Q: What surface does this nanobody cover on its target, the heme-degrading domain-containing protein from Elizabethkingia anophelis?

Target: MEIINLEQFNNRIAFEIGTKVIDLAKSRNQYIAIEIIRLNHTVFLYVDDTLSMDKNNWLRRKSNVSKQFGRSSLSVKNSLLNSNTTLYEKYGLNENDYTAKGGSIPIFVKEAGMVALITVSGLQDEEDHNIIIEALENYLK

Starting nanobody: QVQLVESGGGLVQAGGSLRLSCAASGSTSNILEMGWYRQAPGKQRELVAAIFFSGSIYYADSVKGRFTLSRDNAKNTVYLQMNSLKPEDTAVYYCNVWVDVDYWGQGTQVTVSS

In silico complex, binder last:
């Protein structure tokens, strides 16, 4: 999944989706950090007690990629692999601020475009990406 | 598949201006970046300017302050306004779109005479 399409988005929806991701992680004995940002500010943040966001800034570095390109950070990673390059080599985008690893997905609403970014860290990058999708599928049932 | 249609090249005296345009069509919903590269004789193709989905813009140091990249989102078209042109800007300019791979236009010659 390269993007999330929703009928609407607001802070209550962010709380509900974020909580579903946390609950799914708990059910699997997984420890995650999750952030949902509305372009300019955070509207949901949870960091498991066993994790530290400040150590590597994984949430910010992943969300900067999905924000920059309007696609999931996993999709950007795959495009870089297909092109046999890195964000630094291609565009001078520093790894201190950008990491093309799975776990960040932009949220779109029809006629509004990209409205938010949802980002998970703490698992393998494909798992960080997939837990968002799985929680969202359960949420939309 | 993405198709690119370029226009706007030509011959101009040093200090002059040109405006390049590139319209993208086809499978454009997955575009990660649009921009311009150039290749002077005997040199490798180099990135000149790029606009990302975010709207942020990269410029090569050699063109900062002289070139301006802009985008018309409705037309999937980018424009490169080239001011204060120098003989060193002489090159074939290629429109580029990055999706899963890079797509290239046919190139347009820009020649800056002294």
């Amino acid at each position: 999944m390269e993007i999330i399409n929703l009928e609407q988005f607001n802070n209550r929806i962010a709380f509900e989706i974020g909580t579903k991701v946390i609950d799914l992680a708990k059910s699997r004995n997984q420890y995650i950090a999750i952030e949902i940002i509305r372009l300019n500010h955070t509207v949901f943040l949870y960091v498991d007690d066993t994790l530290s966001m400040d150590k590597n800034n994984w949430l910010r570095r992943k969300s900067n990629v999905s924000k920059q390109f309007g696609r999931s950070s996993l999709s950007v990673k795959n495009s870089l692999l297909n092109s046999n390059t890195t964000l630094y080599e291609k565009y001078g985008l520093n790894e201190n601020d950008y990491t093309a690893k799975g776990g960040s997905i932009p949220i779109f609403v029809k006629e509004a475009g990209m409205v938010a970014l949802i980002t998970v860290s703490g698992l393998q990058d494909e798992e960080d990406h997939n837990i968002i999708i799985e929680a969202l599928e359960n949420y939309l049932k | 598949q993405v198709q690119l249609v370029e226009s706007g090249g030509g011959l101009v005296q040093a200090g002059g201006s040109l405006r390049l345009s590139c319209a993208a069509s086809g499978s454009t919903s997955n575009i990660l970046e649009m921009g311009w590269y150039r290749q002077a004789p005997g040199k490798q193709r180099e990135l000149v300017a790029a606009i990302f989905f975010s709207g942020s813009i990269y410029y090569a140091d050699s063109v900062k302050g002289r070139f301006t990249l802009s985008r018309d989102n409705a037309k999937n078209t980018v424009y490169l306004q080239m001011n204060s042109l120098k003989p060193e800007d002489t090159a074939v300019y290629y429109c580029n779109v990055w999706v899963d791979v890079d797509y290239w236009g046919q190139g347009t010659q820009v020649t800056v005479s002294s």

A: It covers a patch that mixes the target's aromatic F69 and Y91 with polar Q68 and positive R71 and K90. The binder's CDR1 meets R71, CDR2 spreads from the helix bearing Q68 to the strand residues F108 and M114, and CDR3 lies against K90 and Y91. All structures and binding outcomes here come from computed models of the complex, not from measurement.

Q: What does W98Y+V101K do in CDR3?

A: This mutant is predicted to bind more tightly and becomes the working design. W98 lay among target F69, S79, L80, K90 and Y91, whereas Y98 rests against R71 and hydrogen-bonds to it. K101 makes no lasting contact. The binder shifts, losing CDR1's hydrogen bonds to R71 and gaining one from framework Y37 to target K90. Neither mutation can be credited alone.

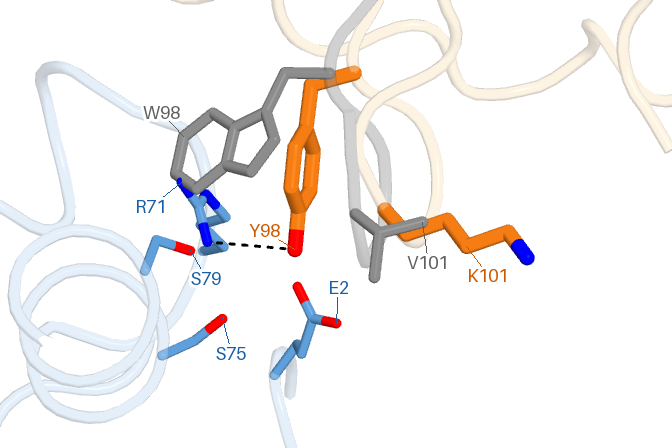
W98Y+V101K near target E2, R71, S75 and S79 (blue), with old side chains gray, new ones orange and the old binder laid onto the new pose. Throughout, dashed lines are the polar contacts of just the one model drawn; only those that persist from model to model count as bonds in the text.

Q: And L32Y, in CDR1?

A: Binding is more likely, by the model, so it is kept. Leucine leaned on target R71, and tyrosine also reaches I3 and G70, plausibly covering more of these loops.

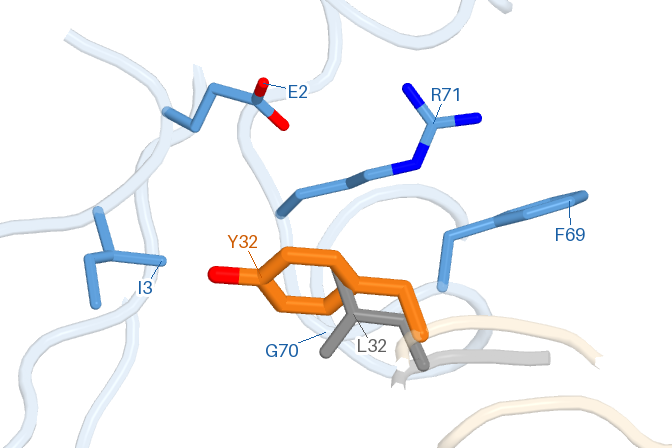
L32Y beside target E2, I3, F69, G70 and R71.

Q: How does E33Y+F53I fare?

A: It is far less likely to bind, by the model, and is dropped. Binder E33 hydrogen-bonded to target Y91, while F53 in CDR2 covered F69, G70, F108 and M114. The mutant cannot be placed reliably, so no new contacts explain the result.

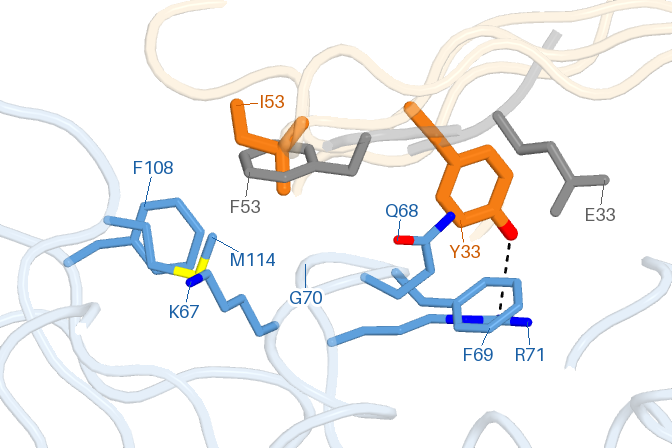
E33Y+F53I with target K67 through R71, F108 and M114.

Q: What about E33I+Y58L?

A: Predicted binding is much weaker, and the working design stands. I33 touches target F69 and Y91 but cannot make glutamate's hydrogen bond. In CDR2, L58 only grazes Y91, where tyrosine sat against it. New hydrogen bonds elsewhere apparently do not compensate.

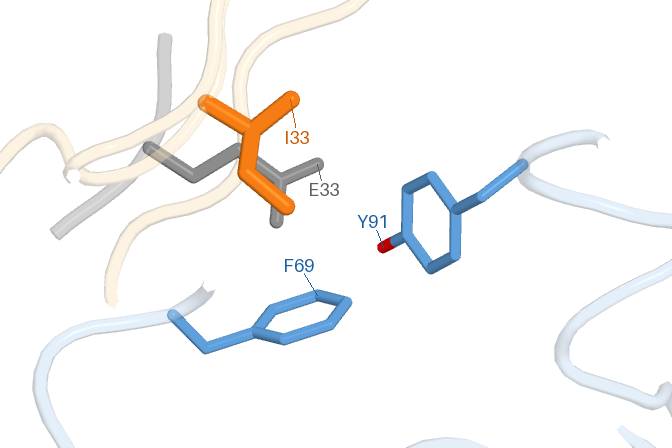
E33I beside target F69 and Y91.

Q: What comes of Y32Q+Y58K?

A: Predicted binding is about unchanged, and the pair is not adopted. Q32 only skims the target around G70 and R71, while K58 trades contact with Y91 for a hydrogen bond to the backbone of target G92. A new salt bridge from binder E33 to R71 may offset the losses.

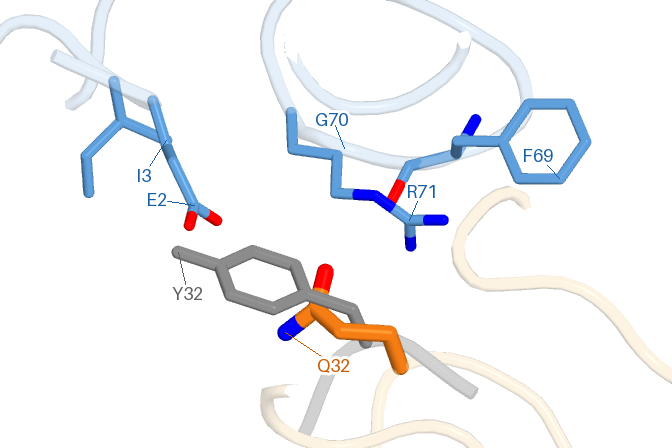
Y32Q near target E2, I3, F69, G70 and R71.

Q: And Y98K by itself?

A: The model makes binding far less likely, so tyrosine stays. Y98 hydrogen-bonded to target R71 and S75, and the lysine mutant finds no dependable placement. Removing the ring and bringing a positive charge toward R71 probably both matter.

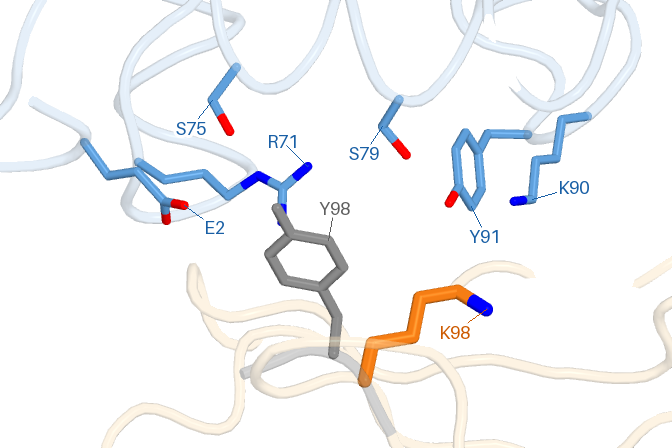
Y98K with target E2, R71, S75, S79, K90 and Y91.

Q: What happens with F53G+Y58F?

A: It is about as likely to bind as the working design, by the model, and is not carried forward. G53 gives up the ring's hydrophobic contacts but forms a backbone hydrogen bond with target F69, and F58 still lies against Y91. Binder E33 also gains a salt bridge to R71. A large side chain at 53 seems dispensable.

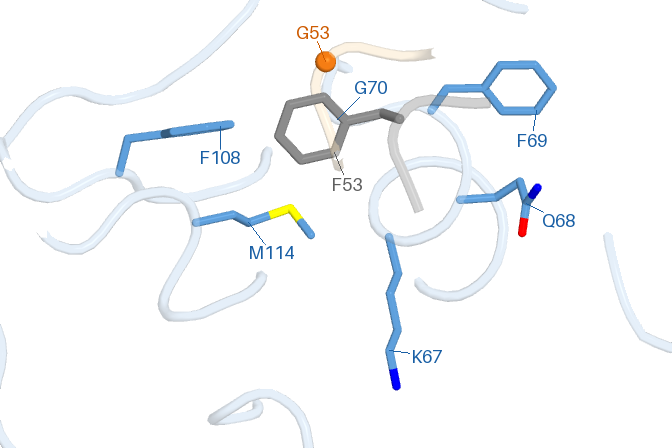
F53G among target K67 through G70, F108 and M114.

Q: What does Y58K do alone?

A: It is predicted to bind more weakly and is set aside. Lysine keeps contact with target Y91 and adds G92, but binder Y37 loses its hydrogen bond to K90. The earlier mutant containing Y58K lost that bond too, so it cannot be the whole explanation.

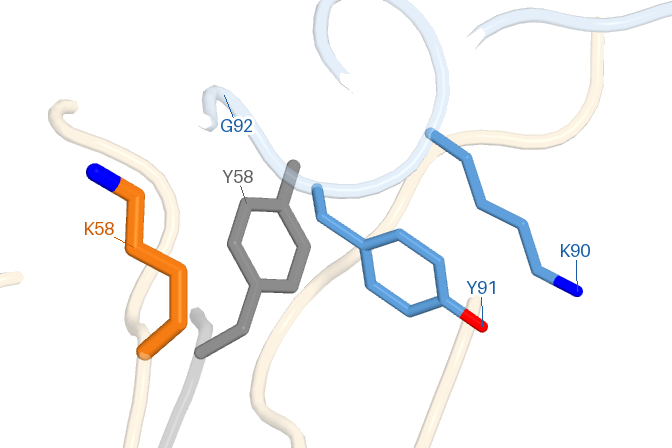
Y58K beside target K90, Y91 and G92.

Q: How about Y32N+E33M?

A: This pair is much less likely to bind, by the model, and is discarded. It removes the ring that met target I3, G70 and R71 and the carboxylate that bonded to Y91. With no trustworthy complex, the new contacts are unknown.

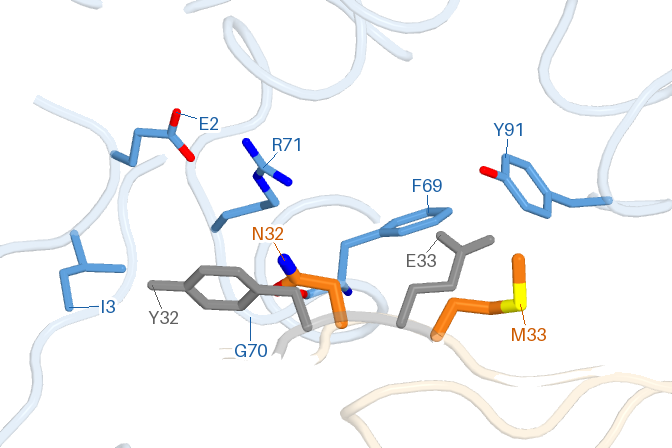
Y32N+E33M with target E2, I3, F69, G70, R71 and Y91.

Q: And F53L+Y58H?

A: Tighter binding is predicted, making this the working design. L53 keeps only target F108 from phenylalanine's contacts. H58 stays against Y91 and adds a hydrogen bond to its backbone, while binder S54 gains one to the backbone of Q68. These polar links may outweigh the lost hydrophobic contact, though the two mutations are not separated.

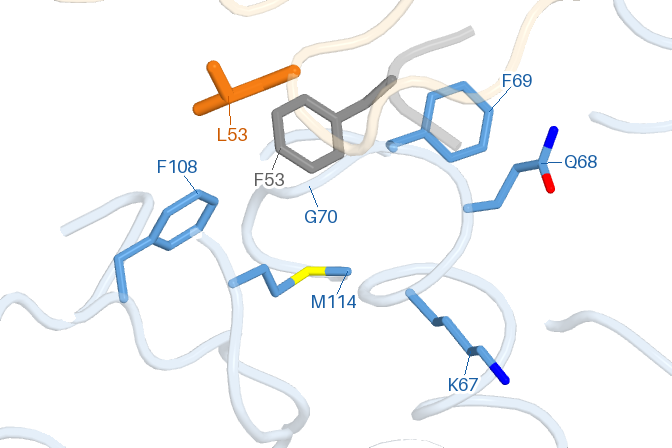
F53L near target K67 through G70, F108 and M114.

Q: What follows from E33V+Y98K?

A: By the model, binding becomes far less likely, and neither is kept. Valine cannot reproduce E33's hydrogen bond to target Y91, and lysine replaces the ring beside R71. The mutant's placement is uncertain, and Y98K could account for the drop by itself.

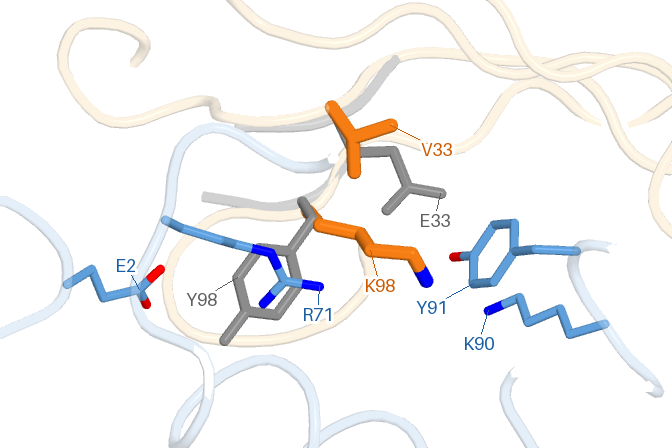
E33V+Y98K laid onto the earlier design's pose, with target E2, R71, K90 and Y91.

Q: What about L53F+Y98R?

A: The mutant is predicted to bind far more weakly, so the working design holds. F53 recovers target F69, G70 and M114. R98 forms a salt bridge with target E2 but sits close to R71, where tyrosine rested. Repulsion is a plausible cause, consistent with lysine at this position.

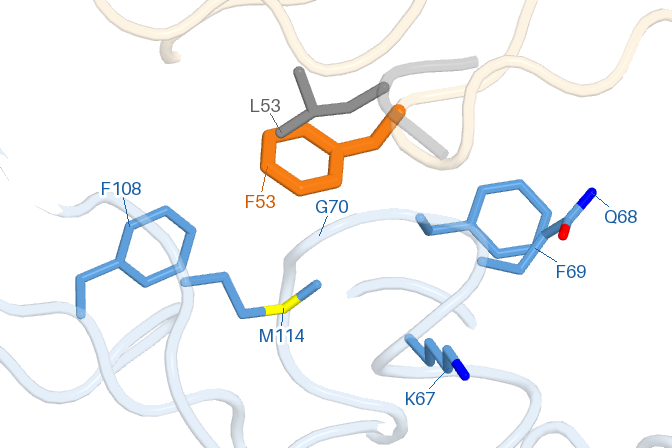
L53F with target K67 through G70, F108 and M114, the old binder laid onto the new pose.

Q: What does F52L do in CDR2?

A: Much weaker binding is predicted, and phenylalanine remains. F52 touched both F69 and Y91 on the target, while leucine meets Q68 and F69 but loses Y91. Spanning those aromatic rings appears to need more than a smaller aliphatic side chain offers.

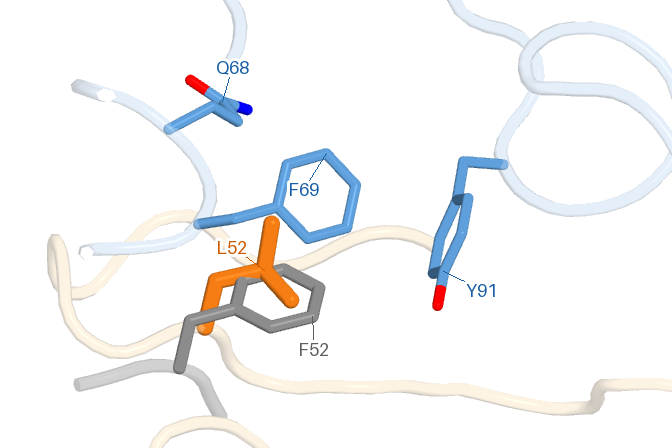
F52L beside target Q68, F69 and Y91.

Q: How does T28I+S56R turn out?

A: It is predicted to bind more tightly, and both mutations join the working design. In CDR2, S56 only brushed target Q68, whereas R56 lies along K67 and Q68 and hydrogen-bonds to Q68. That reach may outweigh the like charge of K67. Position 28 in CDR1 has no persistent contact before or after, so R56 is the likelier contributor, though it is not isolated.

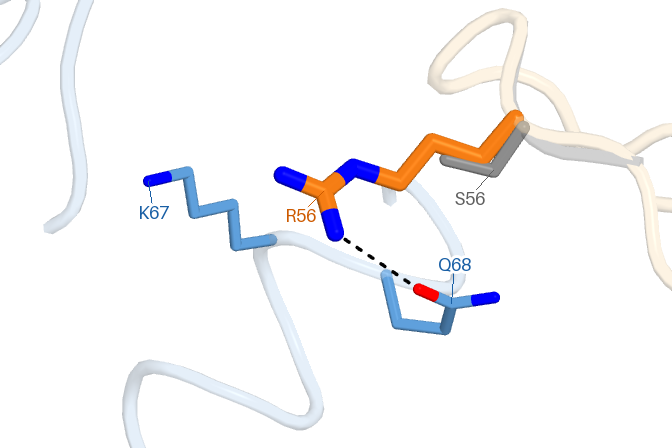
S56R beside target K67 and Q68.

Q: And R56Y+Y98K?

A: It is predicted to bind much more weakly and is rejected. Y56 touches target Q68 without arginine's hydrogen bond, and K98 hardly reaches R71, which tyrosine lay against. Binder E33 and H58 also lose their hydrogen bonds to Y91. Given Y98K's effect alone, the part played by Y56 is unclear.

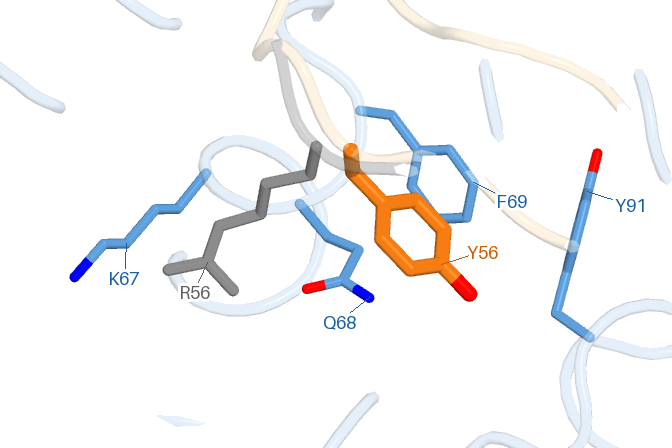
R56Y with target K67, Q68, F69 and Y91.

Q: Which design comes out best overall?

A: The one carrying T28I+L32Y+F53L+S56R+Y58H+W98Y+V101K. By the model, it is far more likely to bind than the starting nanobody, and its interface is predicted with confidence.

Final nanobody: QVQLVESGGGLVQAGGSLRLSCAASGSISNIYEMGWYRQAPGKQRELVAAIFLSGRIHYADSVKGRFTLSRDNAKNTVYLQMNSLKPEDTAVYYCNVYVDKDYWGQGTQVTVSS

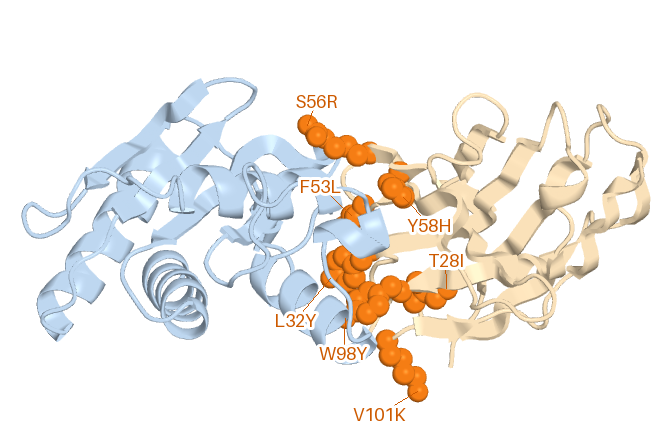
The whole final complex, with the target pale blue, the binder pale orange and side chains that differ from the start as orange spheres.

Q: What does this target want from a binder?

A: The predictions favor surrounding target Y91 with the binder's aromatic F52, which also reaches F69, hydrogen-bonding E33 and H58, and framework L47. Nearby, binder Y37 bonds to K90. Against target R71 they favor tyrosines at binder positions 32 and 98, although glutamine at 32 is tolerated in one pairing. A long hydrogen-bond donor at 56 appears to suit target Q68. Position 53 looks more permissive, with leucine enough to meet target F108.

They disfavor a positive side chain at 98, leucine in place of the ring at 52, and lysine at 58 on its own. Every mutant replacing E33 also fares far worse in the model, so glutamate is the safer choice, though each of those carries a second mutation.